The starting design is an 85-residue minibinder that sits against the phosphohistidine phosphatase SixA from Simiduia, mainly through its third helix. All structures and outcomes described here are computed, and none has been tested experimentally.

Target sequence: MARTKLYILRHGEAQMQAATDAARQLTNFGRRQARAQAACFKPELALVEQVYVSPFLRAQQTADELFAELSGATNACRHEAAWLTPDVAIEQVIRGLEPVIAGAPVLLVSHQPLVSQLISFLSDTPVWQVSMDTASLAYLEVSVLAKGLAELKSITPALVPR

Starting design: SAAEEIKKDISDLLAKARKGELTPEEFEDAALDIFKKMAEALKAKGVELSDDDKLKFLILIFDMYKSGDVGFGENGFFKDKFSKI

The two are predicted to dock like this:
Amino acid sequence: MARTKLYILRHGEAQMQAATDAARQLTNFGRRQARAQAACFKPELALVEQVYVSPFLRAQQTADELFAELSGATNACRHEAAWLTPDVAIEQVIRGLEPVIAGAPVLLVSHQPLVSQLISFLSDTPVWQVSMDTASLAYLEVSVLAKGLAELKSITPALVPR
Amino acid sequence: SAAEEIKKDISDLLAKARKGELTPEEFEDAALDIFKKMAEALKAKGVELSDDDKLKFLILIFDMYKSGDVGFGENGFFKDKFSKI
């Protein structure tokens, strides 16, 4: 009956060159994307109580920019979540989400292909219809954490000039 | 090599799709055929791909189609698997 507001953010644009994939950093454009999304959705994101962020540097930096923009408007707790890295199996993502979906709004900061796969699973939307460009913010309402039992409300790209 | 052939197949698929030559169903079917070829090459090297990997492959192909990018294997997810072919 009660629905949990679930926000899913793909990290901002990242540099191609790094010692490892996990160490790839945001570009200046990627940082601006994250700040723009945080500014655009400040009233909604201010209500988020828990934020889960992939340990990969580009996701952590996206969260850094988001929290900097929200500043005093947010009291959310931020957590590093290993179950949000790019190639995690959908079953493991769902297991990580189970204790998190408890009524209060939640934000996940993660990567493709995970973000589109998760949205598709929860909303029963074909994966090719789930467009998640860098720094896109998806909003879902989750009643039960199972296949097809969430409603996809919107996917909003970051509208930032290069 | 098998990796080079698969990359070419992906490039050819994206080019055909961008010309408007494929329905959504035809695009998906062609992408799945490429996934099967990749899975067979990896199986020959002792690596098994899952149904989960299949969905991830489709997502990445669609992302390449939307972005206009033609690169594959540089985004980290399939890079390690491709190195084994």
């Amino acid at each position: 009956m009660a629905r949990t507001k679930l926000y899913i953010l793909r990290h901002g644009e990242a540099q191609m060159q790094a010692a490892t994939d996990a160490a790839r950093q945001l570009t200046n454009f990627g940082r601006r994307q994250a700040r723009a999304q945080a500014a655009c959705f400040k009233p909604e994101l201010a209500l988020v109580e828990q934020v889960y962020v992939s340990p990969f540097l580009r996701a952590q930096q996206t969260a850094d920019e988001l929290f900097a923009e929200l500043s005093g408007a947010t009291n959310a707790c931020r957590h590093e979540a290993a179950w949000l890295t790019p190639d995690v199996a959908i079953e493991q993502v769902i297991r990580g989400l189970e204790p998190v979906i408890a009524g209060a709004p939640v934000l996940l900061v993660s990567h493709q292909p995970l973000v589109s796969q998760l949205i598709s699973f929860l909303s029963d939307t074909p994966v090719w219809q789930v467009s998640m460009d860098t720094a896109s913010l998806a909003y879902l309402e989750v009643s039960v954490l199972a296949k097809g039992l969430a409603e996809l409300k919107s996917i909003t790209p970051a509208l930032v000039p290069r | 090599s098998a990796a080079e052939e698969i990359k070419k197949d992906i490039s050819d698929l994206l080019a055909k799709a961008r010309k408007g030559e494929l329905t959504p169903e035809e695009f998906e079917d062609a992408a799945l055929d490429i996934f099967k070829k990749m899975a067979e090459a990896l199986k020959a090297k002792g690596v098994e791909l899952s149904d989960d990997d299949k969905l991830k492959f489709l997502i990445l192909i669609f992302d390449m189609y939307k972005s206009g990018d033609v690169g594959f294997g540089e985004n980290g997810f399939f890079k390690d698997k491709f190195s084994k072919i």

Along binder helix 3, D52 hydrogen-bonds to target Q117 and the I90 backbone, close to the like charge of target E91. Binder K56 reaches the backbone of target D87 and V88, while binder I59 and L60 cover the surface around target P113. Farther along, binder D63 hydrogen-bonds to target Q112, and binder K66 engages target S131 and D133. From helix 4, binder F77 rests on target D87 and P113.

The first variant combines K54E, G73D and D80K, which together likely favor complex formation. Binder K80, in helix 4, forms a salt bridge with target D87, and binder L55 gains packing on target Q117 and V127. Binder positions 54 and 73 make no persistent contact before or after. Charge pairing plausibly helps, but no substitution is isolated. All three enter the working design.

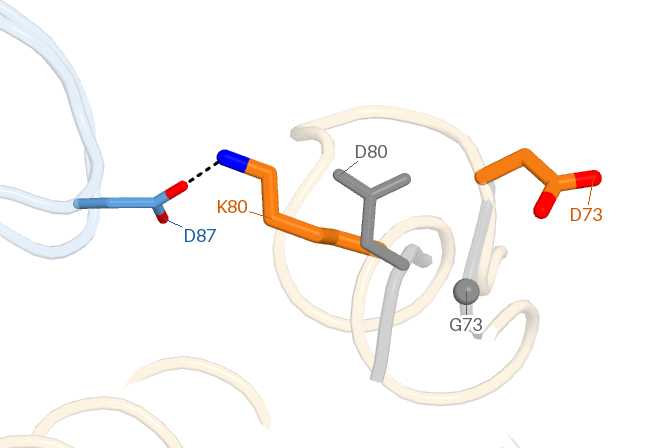
Binder D80K and G73D with target D87, showing old side chains in gray, new ones in orange and target residues in blue. Throughout, dashed lines are the polar contacts of just the one model drawn; the description keeps to bonds found in a majority of the models.

The predicted consequence of K56M with D63E is greatly weakened binding. No reliable pose emerges. Methionine lacks the amine through which binder K56 bonds to target Q117 and the V88 backbone, and glutamate lengthens the side chain that meets target Q112. Either could be responsible, and neither is kept.

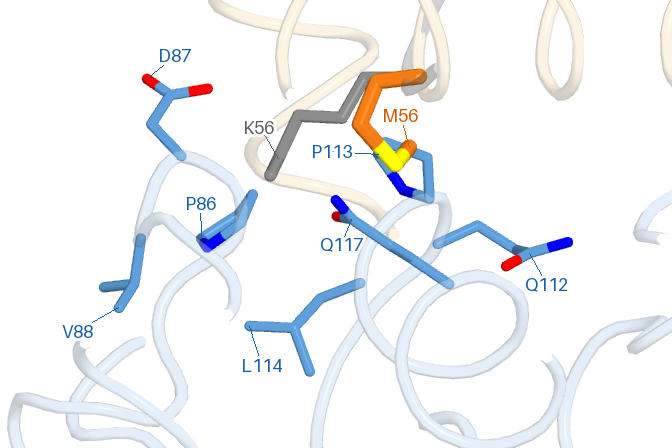
Binder K56M, laid onto the earlier pose, with target D87, V88, P113 and Q117.

D52N in the binder is expected to lower affinity sharply. Binder D52 lies on target A89 and bonds to target Q117 and the I90 backbone, whereas the variant cannot be placed with confidence. Asparagine removes the charge but has a similar size and can still hydrogen-bond, so these contacts do not readily explain the loss. The working design is unchanged.

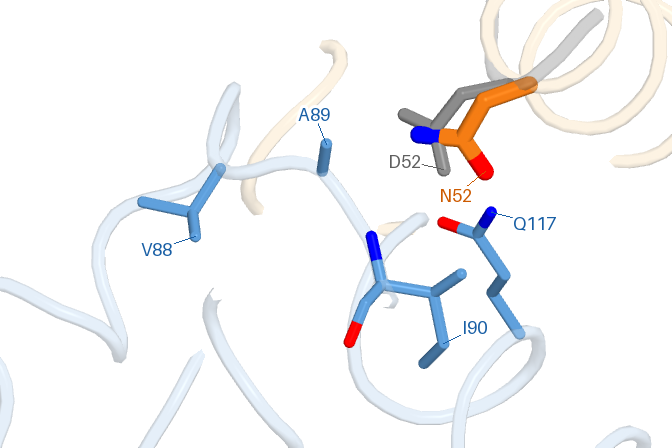
Binder D52N, laid onto the earlier pose, with target V88, A89, I90 and Q117.

Once K56T and F62V are introduced, binding is expected to fall far below that of the working design. The pose becomes uncertain. Threonine is probably too short to reach the target V88 backbone, and valine removes the ring that binder F62 lays against target V127 and W128. The effects cannot be separated, and both substitutions are dropped.

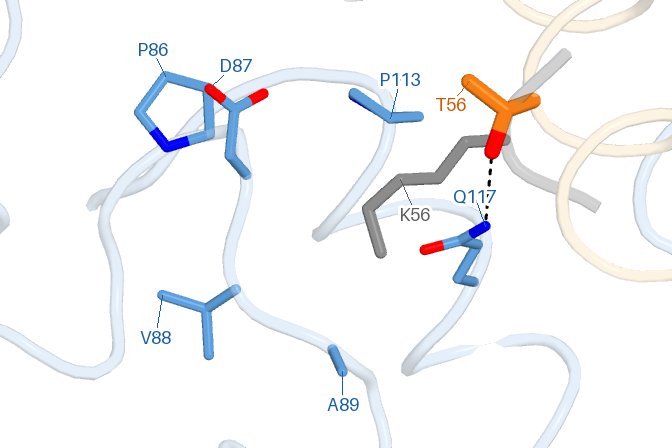
Binder K56T with target D87, V88, P113 and Q117.

Grafting F77Q onto the working design loosens its predicted grip on the target. Binder F77 only grazes target D87 here, and glutamine finds no lasting partner. The binder shifts: its K80 leaves target D87 for D21, and its E74 backbone loses a hydrogen bond to target R24. The phenyl ring may therefore help position helix 4, and it is retained.

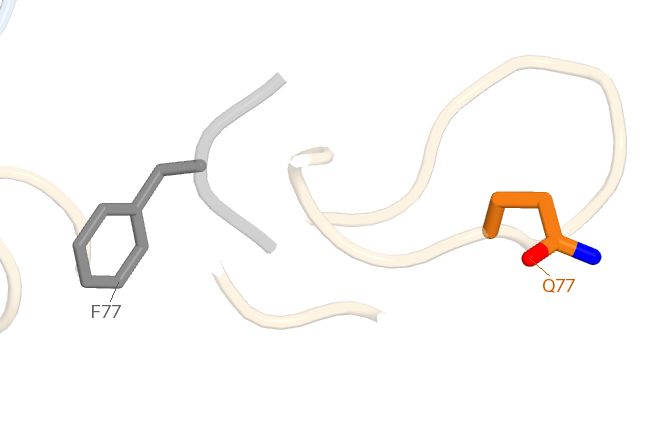
Binder F77Q, with the old binder laid onto the new pose and no target residue near enough to draw.

Given I59T, K66H and E74D, the model expects severely diminished binding. It finds no dependable arrangement for the complex. Threonine brings a hydroxyl to where binder I59 packs against target P113, S116, Q117 and V127, which may be costly to bury. The other substitutions shorten binder K66, which bonds to target S131, and binder E74, which lies on target M16. The cause is unresolved, and none is carried forward.

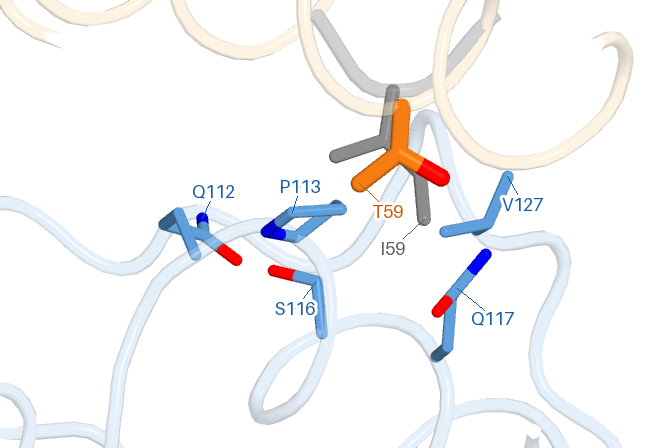
Binder I59T with target P113, S116, Q117 and V127.

I59V together with G76I likely favors complex formation. Binder V59 stays nonpolar and keeps target P113, S116 and V127, giving up Q117. Binder I76 brushes target D21 and D87, where glycine only skimmed D21. Elsewhere, binder P24 gains packing on target W128, and the binder E74 backbone lets go of target R24. These small, mixed changes single out neither substitution, and both join the working design.

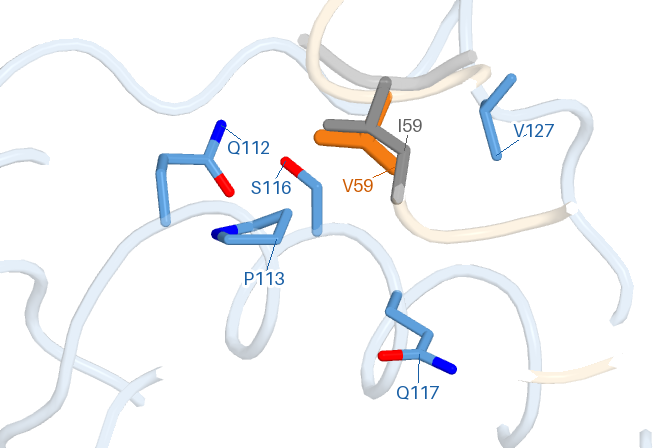
Binder I59V with target P113, S116, Q117 and V127.

For K56H with E74L, the computed consequence is much weaker binding. The binder has no well-defined placement. Histidine is shorter than lysine and mostly neutral, so it may fail to reproduce the bonds to target Q117 and the V88 backbone. Replacing binder E74, which rests on target M16, could also contribute. Both are discarded.

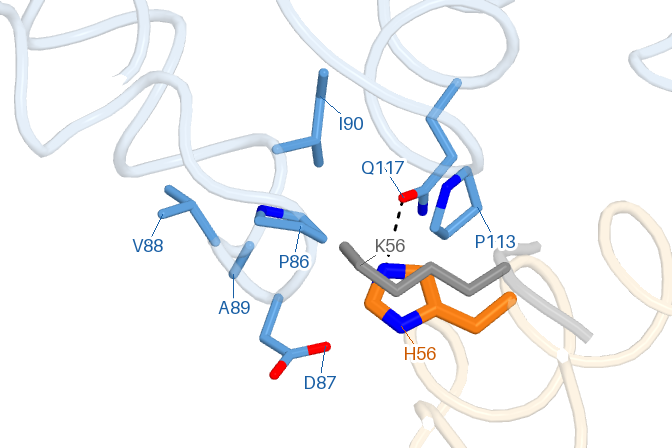
Binder K56H with target D87, V88, P113 and Q117.

F72P in binder helix 4 is expected to raise affinity. The phenylalanine has no consistent target contact, whereas proline sits against target M16 and R24. Binder I76 also settles onto target D21, although binder E74 leaves target M16. The compact, rigid ring may shape this segment to suit the target's loops. The working design takes up P72.

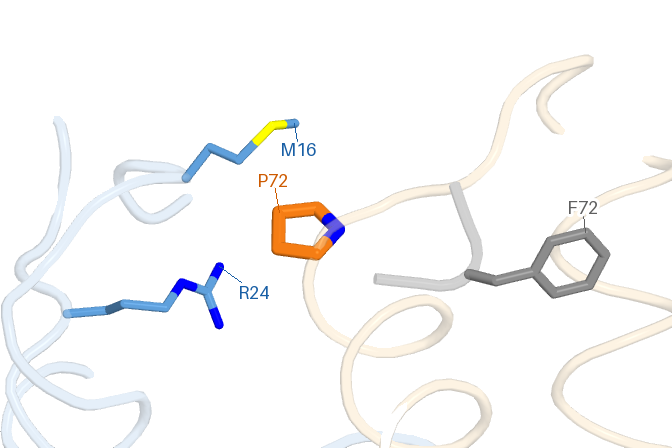
Binder F72P with target M16 and R24, the old binder laid onto the new pose.

With K56R in place, binding is expected to decrease steeply relative to the working design. Arginine still packs against target D87 and P113 and bonds to the backbone of target D87 and V88, but it touches target Q117 without lysine's hydrogen bond. Positive charge alone thus seems insufficient, and the broad guanidinium group may fit less well than a small amine. Lysine stays.

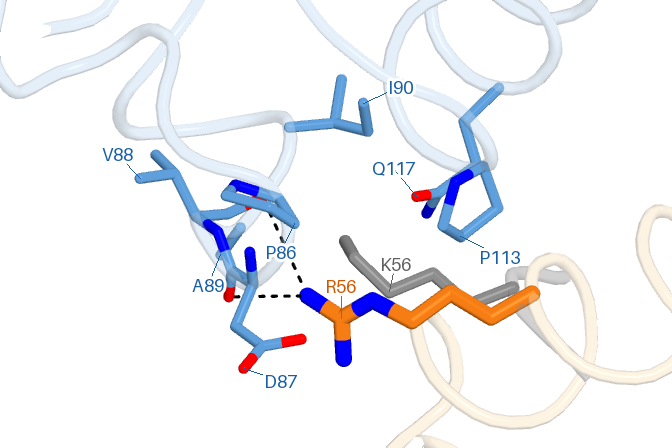
Binder K56R with target D87, V88, P113 and Q117.

Adding L55Q to the working design improves its modelled grip. In helix 3, leucine touches target Q117 and V127, while glutamine keeps only Q117. New packing appears between binder V59 and target Q117, binder I76 and target R24, and binder F77 and target D87. The benefit may come indirectly, through closer seating of these other residues. Q55 is carried forward.

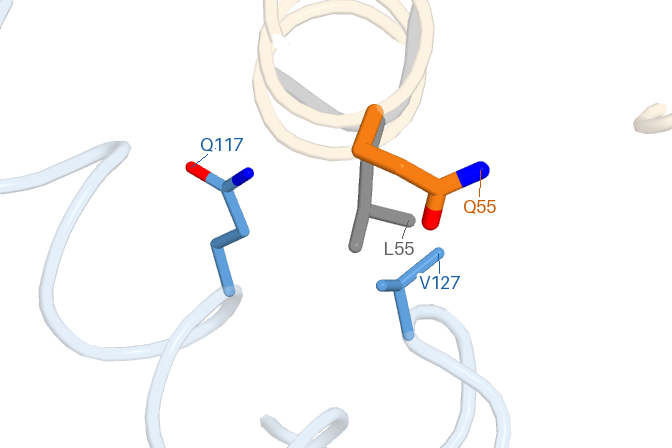
Binder L55Q with target Q117 and V127.

Given F62E, the model expects greatly diminished binding. No credible pose remains. Binder F62, in helix 3, lies against target W128, and a carboxylate is presumably a poor replacement for an aromatic ring beside that indole. This agrees with the earlier variant containing F62V, and phenylalanine is kept.

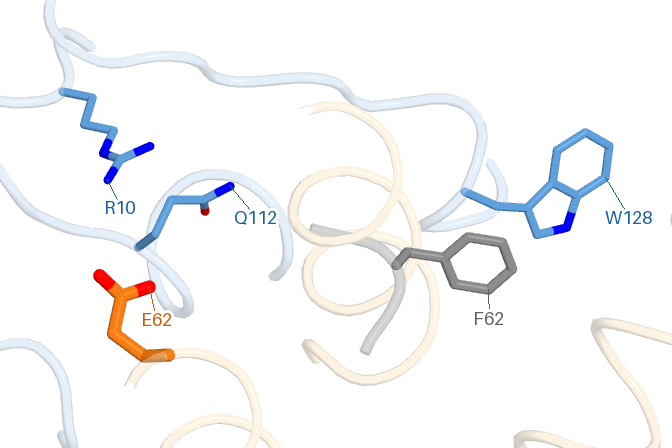
Binder F62E, laid onto the earlier pose, with target R10, Q112 and W128.

The reversion V59I likely leaves complex formation about the same. Both side chains contact target P113, S116, Q117 and V127. Binder Q55 gains a hydrogen bond to target Q117, while binder F77 loses its packing on target D87 and P113. Either branched hydrocarbon appears acceptable here, and the working design keeps valine.

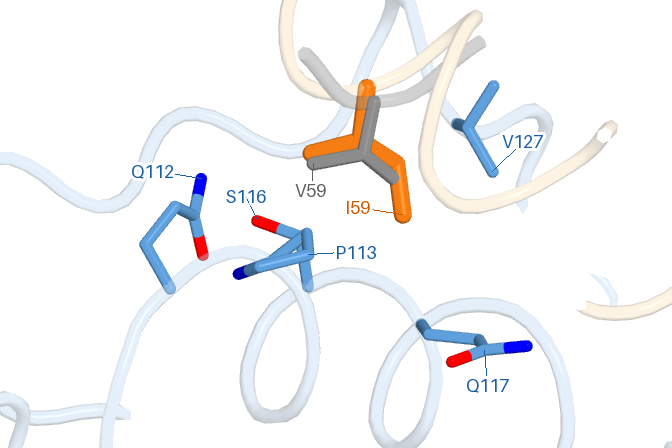
Binder V59I with target P113, S116, Q117 and V127.

The predicted result of K56F is far weaker binding. Like lysine, phenylalanine lies against target D87, P113 and Q117, but its side chain cannot hydrogen-bond to target Q117 or the V88 backbone. Binder V59 and F77 also lose some packing, although binder E28 reaches target W128. Packing alone apparently cannot replace the amine, and the substitution is set aside.

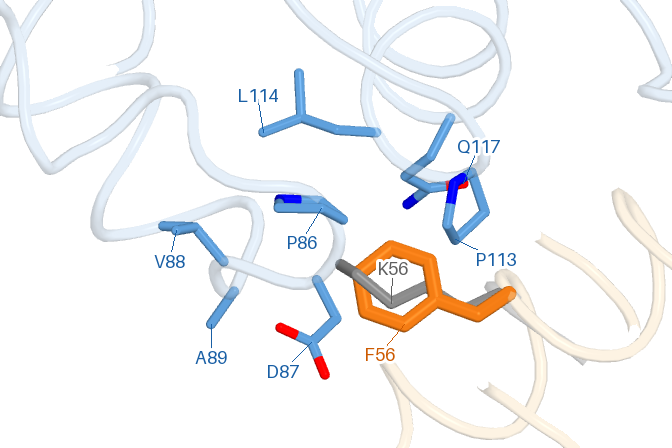
Binder K56F with target D87, V88, P113 and Q117.

F27M and D52N together are expected to raise affinity. Binder N52 preserves the aspartate's contacts and adds a hydrogen bond to target E91, as suits an amide beside a carboxylate. Binder K56 gains a bond to the target P86 backbone. Binder position 27, in helix 2, has no stable target contact with either side chain. Since D52N alone fares badly in an earlier working design, its effect seems to depend on M27 or on the intervening substitutions. Both are adopted.

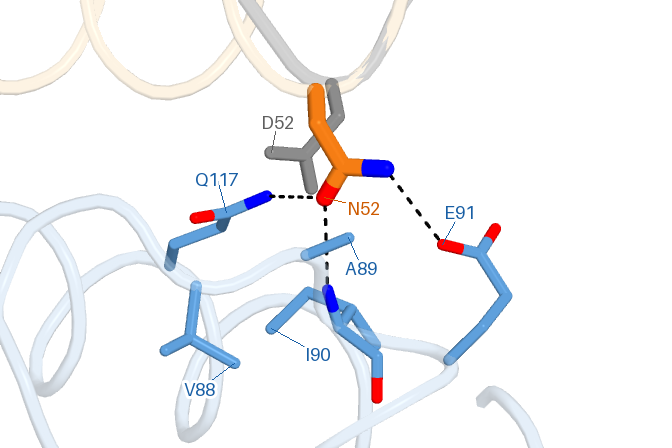
Binder D52N with target A89, I90, E91 and Q117.

This last variant is the best design overall, carrying F27M, D52N, K54E, L55Q, I59V, F72P, G73D, G76I and D80K. It is predicted to bind far better than the starting design, and its interface is modelled with confidence.

Final design: SAAEEIKKDISDLLAKARKGELTPEEMEDAALDIFKKMAEALKAKGVELSDNDEQKFLVLIFDMYKSGDVGPDENIFFKKKFSKI

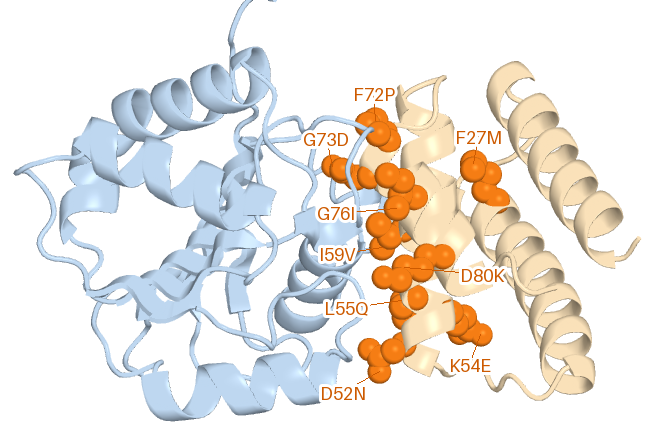
The final complex, with the target in pale blue, the binder in pale orange and side chains that differ from the start as orange spheres.

Against this target, the predictions favor an interface carried by binder helix 3, with lysine at position 56 bonding to target Q117 and the backbone of target P86 and V88. They favor valine or isoleucine at binder position 59, over target P113 and V127, and phenylalanine at binder position 62, against target W128. Polar residues flank this core: binder Q55 lies on target Q117, binder D63 bonds to target Q112, and binder N52 bonds to target E91, although that asparagine is favored only in the final context.

In binder helix 4, the favored arrangement has P72 on target M16, I76 on target D21 and R24, and F77 on target P86, D87 and P113. Charges are complementary in the final model, though their contributions are not isolated. Binder D73 pairs with target R10, R24 and R58, binder E74 with target R10, and binder K81, rather than K80, with target D87.

The predictions argue against replacing binder K56, even with arginine, and against glutamate at binder position 62 or glutamine at 77. Threonine at binder position 59 is also suspect, although it appears only alongside other substitutions.